# Designing a nanobody against a DUF2267 domain-containing protein

The target is a DUF2267 domain-containing protein from Hyphomicrobiales.

Target sequence: MNEIISRIAAAAGISEETALEAVTIILNFLKKDGPQEEVDKVIAAMPGAENLVSAEERGGGMLGNMLGGAMGAMGALNKLTSAGLDMGEIQTVTRELVKVAREHAGDEIVDKVIDGIPGLGQIV

Starting nanobody, numbered sequentially rather than by an antibody scheme: QVQLVESGGGLVQPGGRLRLSCAASGFTFDIYMMQWYRQSPGTERELVAAILLSTGFADYGDSVKGRFTISRDNAKTTVYLEMNSLKPEDTATYYCSAIRGSRKYWGRGTQVTVSS

Predicted structure:
Amino acid sequence: MNEIISRIAAAAGISEETALEAVTIILNFLKKDGPQEEVDKVIAAMPGAENLVSAEERGGGMLGNMLGGAMGAMGALNKLTSAGLDMGEIQTVTRELVKVAREHAGDEIVDKVIDGIPGLGQIV
Amino acid sequence: QVQLVESGGGLVQPGGRLRLSCAASGFTFDIYMMQWYRQSPGTERELVAAILLSTGFADYGDSVKGRFTISRDNAKTTVYLEMNSLKPEDTATYYCSAIRGSRKYWGRGTQVTVSS
């Protein structure tokens, strides 16, 4: 995970601490609002990603996901902005994280995650 | 900075409809997302709708999905919230918010009351 965070921080021109917070927000968003099986596979494939997600990962979020990702991606954008990232930095972090996910979990699973979240393609 | 002015609130009966407007002025060209929040007395502020100004992509809170529609007019840097099938639980002060860079700006709010 440290190598992944360093790579993302360098790509976005942000500190490693900000990159860690951004990646944490994104992974928890995916856990809550993404397709469960595919997201779990992506997280399992990336070294240390499980350490960044909450123990309450799919509790109330499963019912929320059934309602079509309401406030999902926009809520995550709101949290990322509050963490200090501007839109350009958010886009770069997200694109680089998707690249890393493809390298570790393969294109097919990552495509299913992206397709399963309304609006994610609008952000990347 | 950015100034936000909401309008269109009022008193309406259950099942009714209202259209809120939020006009942004000042340094508006870098605003990438606008949002509607609402707050009832004694509750936390709830995000109800958001829209990306560049693409028009919109998303909604679970409690309003299918009843509310957010839209934009980029020429005026204005967003609208069309509220249909209004319920007493929609009674709240509705706030417009805009995100420019990493800063969030707030309007003063407009009251919506749904009561018979």

Every structure and outcome here is a prediction, with no binding measurements behind it.

## Trial 1: D59K

What happens when the binder's Asp59, which rests against target Met71 and Met74 from CDR2, becomes a positively charged lysine?

The modelled interface deteriorates, and the starting nanobody remains the working design. The variant has no reliable placement on the target, so its contacts are unknown. Lysine's length or opposite charge may be a poor match for this spot.

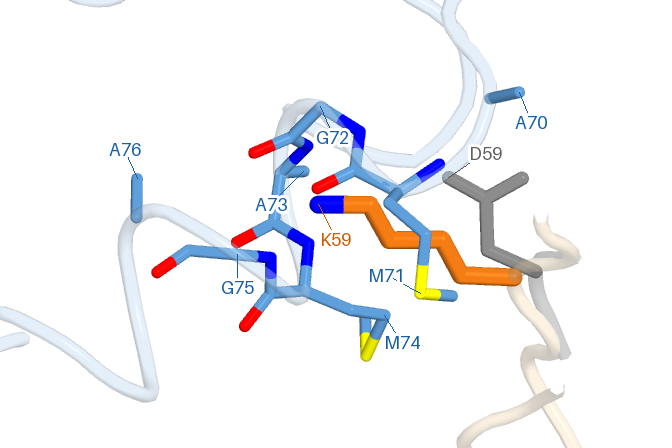
D59K, laid onto the earlier pose near target Met71 and Met74, with the old side chain gray, the new one orange and target residues blue. Only one of the repeated predictions is pictured each time, with dashes for its possible hydrogen bonds; some don't hold up in repeat predictions, and the text doesn't count them.

## Trial 2: I99G

The binder's Ile99, in CDR3, leans on Thr81 in a target helix. How does glycine fare in its place?

The swap is predicted to be harmful and is dropped. No dependable pose emerges. Removing the side chain probably takes away a useful nonpolar contact, and may also loosen the loop.

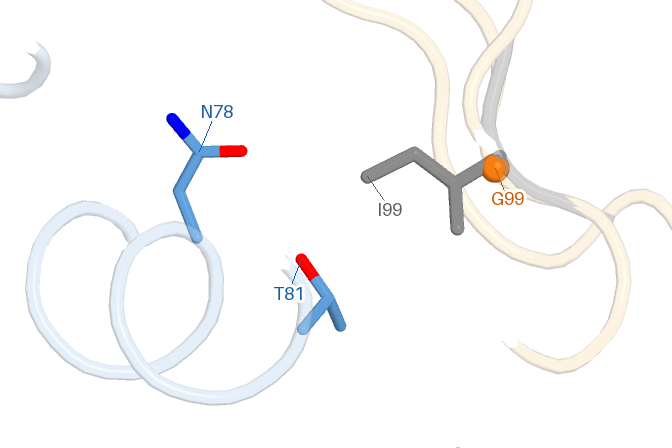
I99G beside target Asn78 and Thr81.

## Trial 3: Y32R

In CDR1, the binder's Tyr32 hydrogen-bonds to target Thr81 and lies against Met87. What does arginine do here?

With arginine, the modelled interface deteriorates, so tyrosine stays. The binding position becomes uncertain. One possibility is that a long, charged side chain sits badly beside the nonpolar Met87.

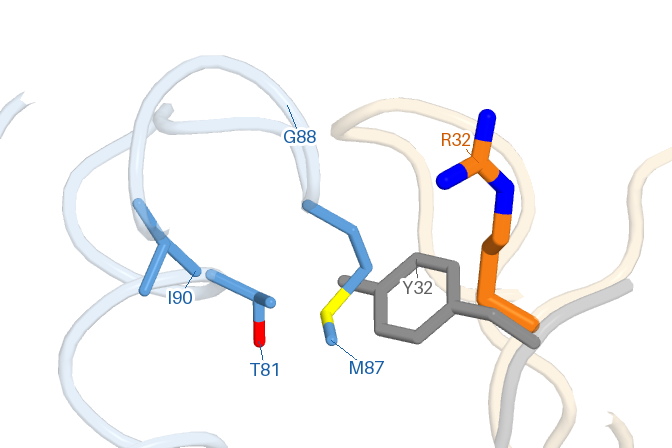
Y32R near target Thr81 and Met87.

## Trial 4: K104Q

The binder's Lys104, in CDR3, forms a hydrogen bond with target Asn78. Can a neutral glutamine stand in for it?

This swap is predicted to be harmful and is set aside. The variant cannot be placed with confidence. Glutamine can also donate hydrogen bonds, so lysine's reach or charge may be what matters.

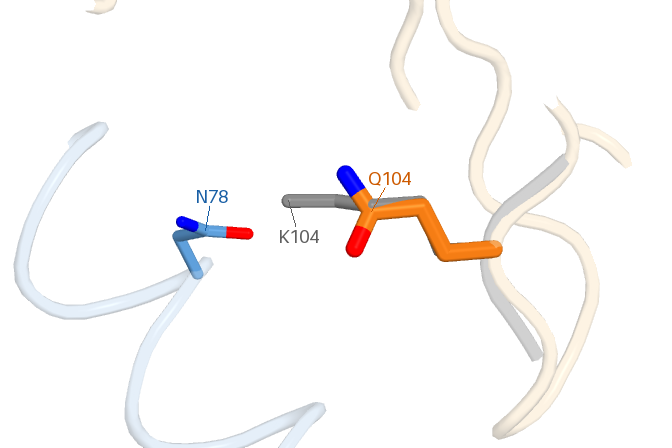
K104Q, laid onto the earlier pose beside target Asn78.

## Trial 5: Y32L+M33N

The binder's Tyr32 meets target Thr81 and Met87, while its neighbour Met33 touches Met74 and Leu77. What follows when they become leucine and asparagine, respectively?

The modelled interface deteriorates, and neither swap is kept. There is no trustworthy pose to inspect. A polar asparagine seems ill suited to the greasy Met74 and Leu77, but the paired trial cannot show which swap is responsible.

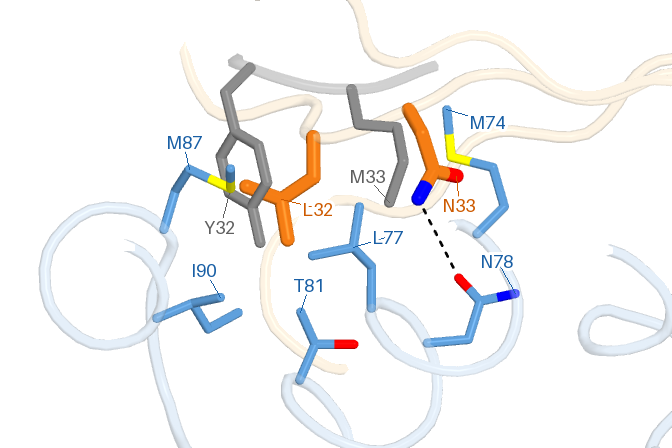
Y32L+M33N near target Met74, Leu77, Thr81 and Met87.

## Trial 6: G101A

The binder's Gly101, in CDR3, only grazes target Thr81, Leu85 and Asp86. What difference does alanine's methyl group make?

The addition is predicted to be harmful, so glycine stays. The variant finds no convincing pose, and such faint contacts do not explain why. The loop may need a backbone shape that glycine adopts more easily.

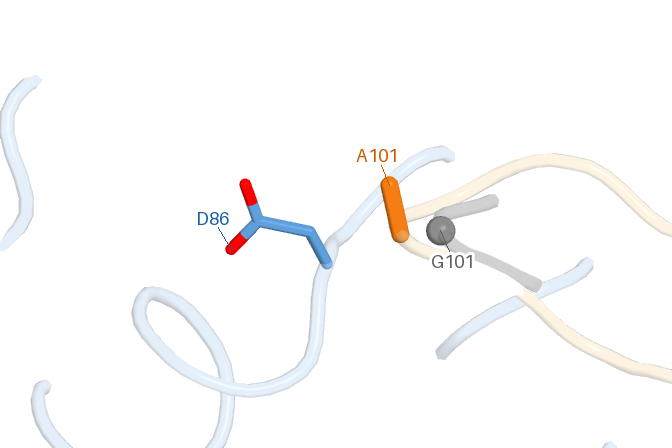
G101A beside target Asp86.

## Trial 7: Q35T

At the end of CDR1, the binder's Gln35 makes only glancing contact with target Asn78. How does the shorter, branched threonine compare?

The modelled interface deteriorates and the swap is discarded. The pose is too uncertain to read. Threonine may be too short, or the wrong shape, to engage Asn78.

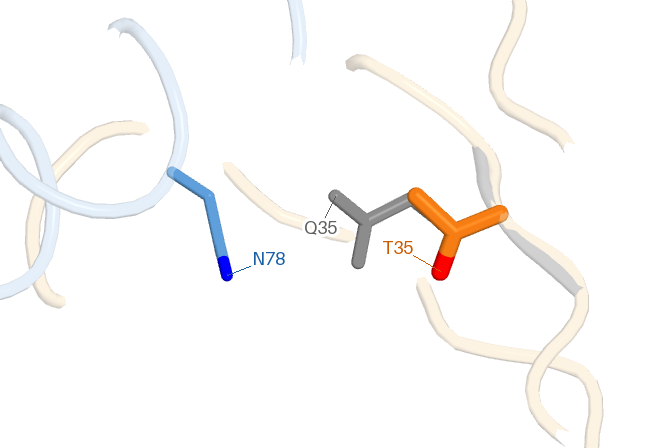
Q35T, laid onto the earlier pose near target Asn78.

## Trial 8: L52Y

The binder's Leu52, in CDR2, sits against target Met74. What comes of putting a tyrosine there?

Tyrosine is predicted to be harmful, and leucine is retained. No reliable binding arrangement appears. The larger, rigid ring could crowd Met74, which several binder side chains already surround.

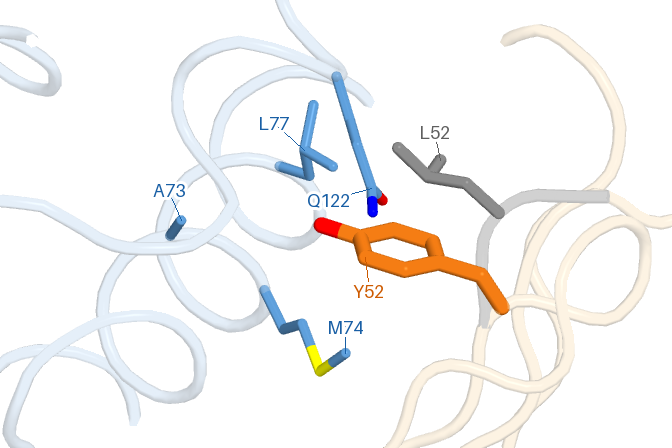
L52Y near target Met74, Leu77 and Gln122.

## Trial 9: Q35N

What if the binder's Gln35, just brushing target Asn78, keeps its amide but loses one carbon to become asparagine?

The modelled interface improves, and Q35N enters the working design. Asn35 hydrogen-bonds to Asn78. Elsewhere, the binder's Leu47 gains contact with Asn78, Ser102 meets target Asp86, and Lys104 forms a hydrogen bond with target Ser82.

Amides can both donate and accept hydrogen bonds, which makes them natural partners. The shorter one probably lines up better with Asn78 and lets the surrounding surfaces settle together.

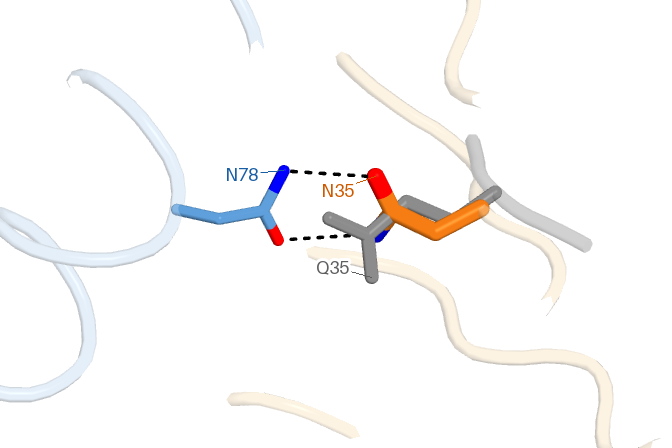
Q35N beside target Asn78.

## Trial 10: Y32S+S102H

The binder's Tyr32 hydrogen-bonds to target Thr81 and touches Met87, while Ser102 in CDR3 now rests on Asp86. What happens with serine at 32 and histidine at 102?

Together the swaps are predicted to be helpful, and both join Q35N in the working design. Ser32 keeps the Met87 contact without the bond to Thr81. His102 lies along target Leu85 and Asp86 and hydrogen-bonds to Glu89.

Histidine offers a flat ring and a hydrogen-bond donor, which plausibly suit this acidic patch. Neither swap is tested alone, however, so the credit belongs to the pair.

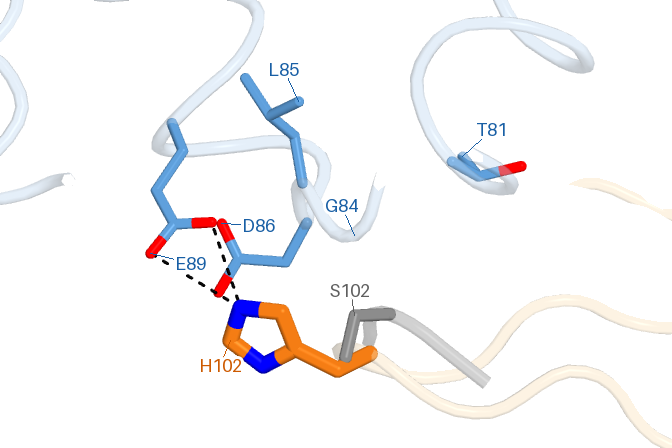
The S102H swap near target Leu85, Asp86 and Glu89.

## Trial 11: K104H

In the current working design, the binder's Lys104 only skims target Asn78, Thr81 and Ser82. How does histidine do in this position?

The modelled interface deteriorates, so lysine stays. His104 does press against Thr81 and hydrogen-bond to it. However, the binder's Ser32 loses target Met87, and Asp59 loses its hydrogen bonds to the backbone of target Ala73 and Met74. The local gain may shift the whole binder at the expense of more valuable contacts.

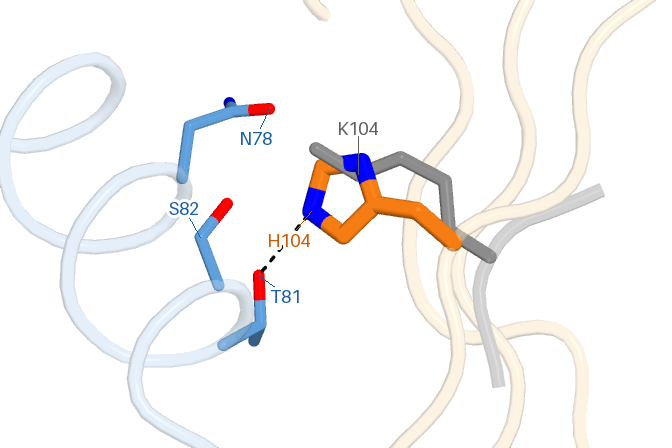
K104H beside target Asn78, Thr81 and Ser82.

## Trial 12: L52S+H102D

The binder's Leu52 touches target Met74, and His102 meets Leu85 and Asp86 while bonding to Glu89. What is the effect of serine at 52 together with aspartate at 102?

The pair is predicted to be very harmful and is rejected. No credible pose remains. Serine offers Met74 little nonpolar surface, and aspartate would bring a negative charge close to Asp86 and Glu89. Either or both could account for the loss.

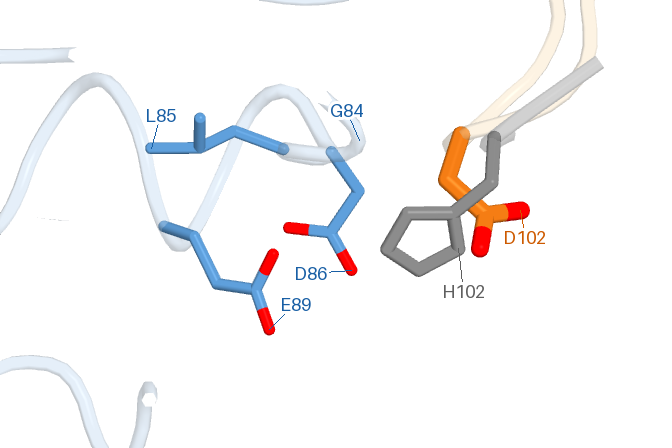
The H102D swap near target Leu85, Asp86 and Glu89.

## Trial 13: N35Q

The binder's Asn35 hydrogen-bonds to target Asn78. With positions 32 and 102 now changed, what does a return to glutamine do?

The modelled interface deteriorates, and Asn35 is kept. Gln35 also bonds to Asn78 here, and the binder's Lys104 gains a bond to the same residue. But Met33 on the binder loses touch with Asn78, and Asp59 gives up its bonds to the target backbone at Ala73 and Met74. Asparagine's advantage therefore seems to lie in the spacing it allows, beyond simply making a hydrogen bond.

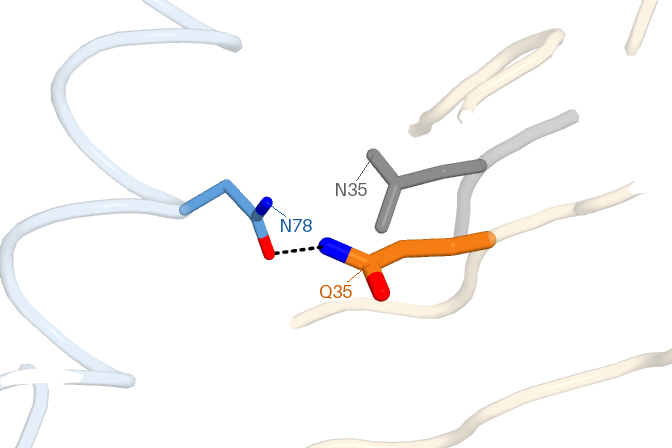
N35Q beside target Asn78.

## Trial 14: K104L

What happens if the binder's Lys104, in light contact with target Asn78, Thr81 and Ser82, becomes a nonpolar leucine?

Leucine is predicted to be harmful and is not carried forward. It makes no lasting contact with the target, and the binder's Ser32 loses Met87. Glutamine, histidine and leucine all fall short here, which suggests a role for lysine's length or charge that its faint contacts do not reveal.

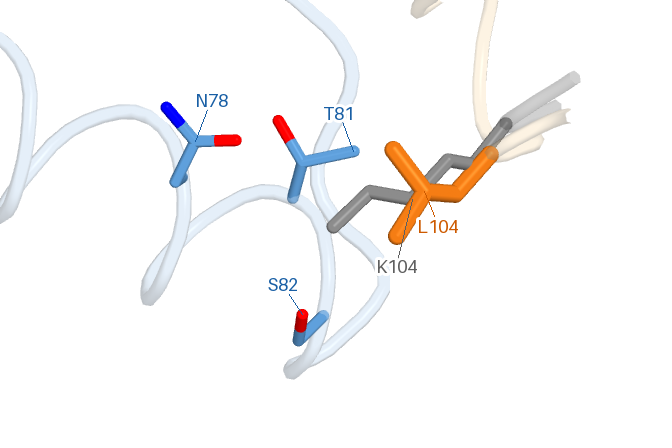
K104L near target Asn78, Thr81 and Ser82.

## Trial 15: F57P+D59E

In CDR2, the binder's Phe57 spans target Met74, Pro118, Gly119 and Gln122. Asp59 touches target Met71, Gly72 and Met74 and hydrogen-bonds to the backbone of Ala73 and Met74. How do proline at 57 and glutamate at 59 fare?

The modelled interface deteriorates sharply, and both swaps are dropped. Pro57 reaches only Met74, while Glu59 keeps the backbone bonds but loses Gly72. The binder's Thr55 no longer bonds to Gln122 and Met33 leaves Asn78, though Lys104 gains a bond to Asn78.

Losing the broad aromatic ring is a plausible cause, and proline may also distort the backbone. The longer acid's share cannot be separated out.

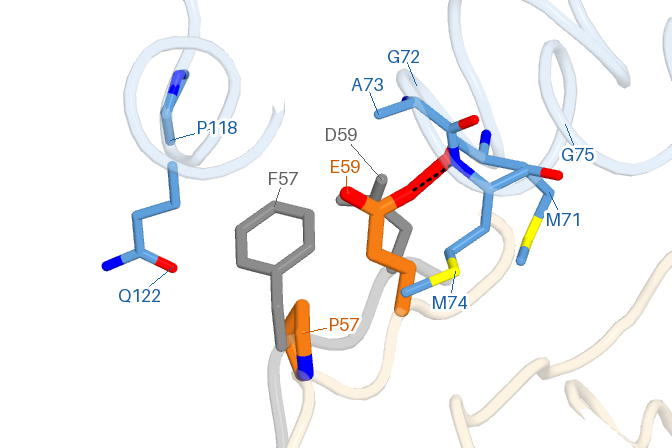
F57P+D59E near target Met71, Ala73, Met74, Pro118 and Gln122.

## Trial 16: A50Q+F57Y

The binder's Ala50, in CDR2, touches target Met74, as does Phe57, which also covers Pro118, Gly119 and Gln122. What results from glutamine at 50 and tyrosine at 57?

This combination is predicted to be strongly harmful, leaving the working design unchanged. The variant has no well-defined pose. Both swaps add bulk and polarity around Met74, where the fit may already be snug, but neither can be singled out.

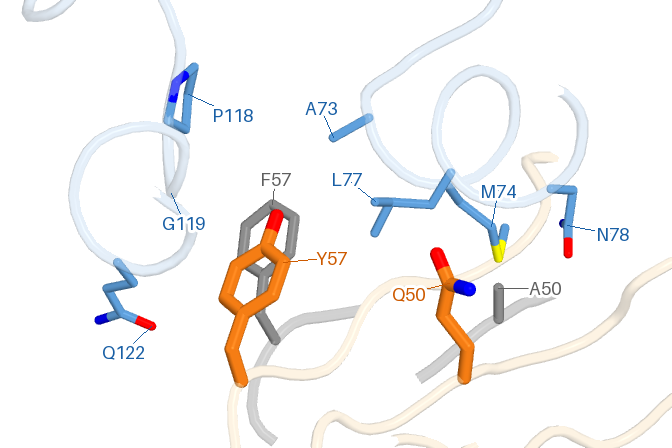
A50Q+F57Y near target Met74, Pro118, Gly119 and Gln122.

## Trial 17: M33I

The binder's Met33 lies against target Met74, Leu77 and Asn78. What changes when this flexible side chain becomes a branched isoleucine?

The modelled interface improves, and the working design takes on M33I. Ile33 holds Met74 and Leu77 but no longer touches Asn78, and Tyr37 in the binder's framework loses its hydrogen bond to Asn78. The contacts alone do not explain the gain. A stiffer nonpolar side chain may fit this patch with less freedom to lose on binding.

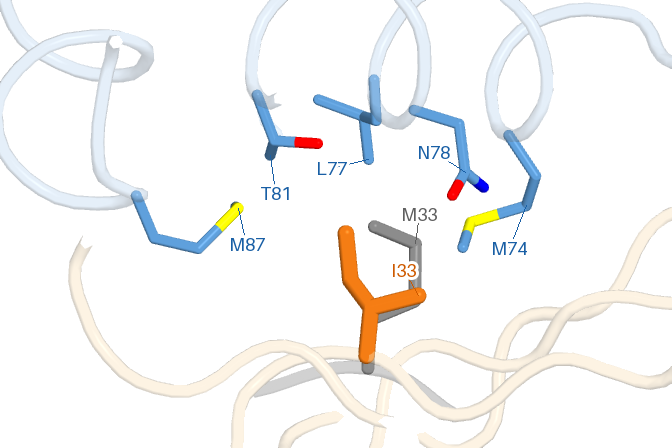
M33I beside target Met74, Leu77 and Asn78.

## Trial 18: I99V

The binder's Ile99 still rests on target Thr81. How does valine, one carbon smaller, compare?

The swap is predicted to be harmless, but it brings no clear gain, so isoleucine stays. Val99 keeps the contact with Thr81. Taken with the glycine result, this suggests that a branched nonpolar side chain is useful here and that isoleucine's extra carbon matters little.

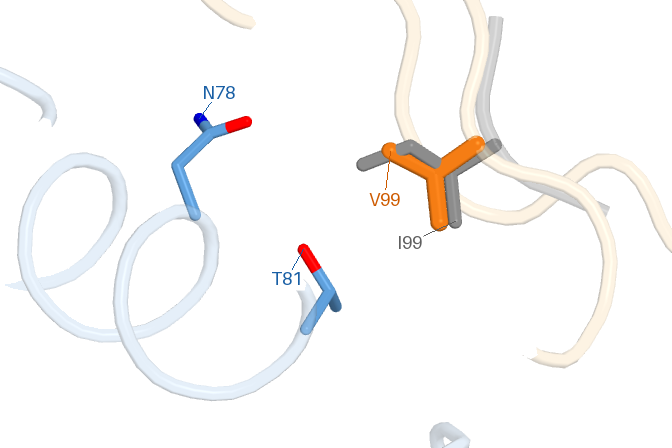
I99V beside target Asn78 and Thr81.

## The resulting design

The best design overall carries Y32S+M33I+Q35N+S102H. Its modelled interface improves greatly on the starting one, although confidence in that interface is only moderate.

Final sequence: QVQLVESGGGLVQPGGRLRLSCAASGFTFDISIMNWYRQSPGTERELVAAILLSTGFADYGDSVKGRFTISRDNAKTTVYLEMNSLKPEDTATYYCSAIRGHRKYWGRGTQVTVSS

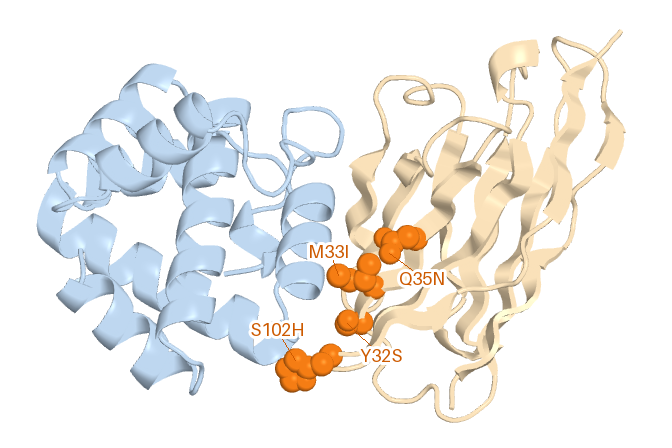
The whole final complex, with the target pale blue, the binder pale orange and the side chains that differ from the start as orange spheres.

## What this target wants from a binder

The predictions favor a close, mostly nonpolar fit around target Met74. The binder supplies it with Ile33, which also reaches Leu77, a small Ala50, Leu52 and an aromatic Phe57 that extends to Pro118, Gly119 and Gln122. Beside these, the binder's Asp59 bonds to the target backbone at Ala73 and Met74, Thr55 bonds to Gln122, and Leu47 touches Met71 and Asn78. Positions 47 and 55 are never varied, so their preferences are unknown.

Along the target helix, the predictions favor the short amide of binder Asn35 facing Asn78, and isoleucine or valine at binder position 99 against Thr81. Further on, they favor the binder's Ser32 and His102 as a pair, with serine beside target Met87 and histidine at the acidic Asp86 and Glu89. The binder's Gly101 and Lys104 appear worth keeping despite their faint contacts.

The single swaps argue against long positive side chains at binder positions 32 and 59, tyrosine at 52, glycine at 99, and threonine or glutamine at 35. Paired trials suggest, less firmly, avoiding added polarity around target Met74, proline at binder position 57 and a negative charge at 102. Throughout, the predictions favor the fit of the whole interface over any one new hydrogen bond.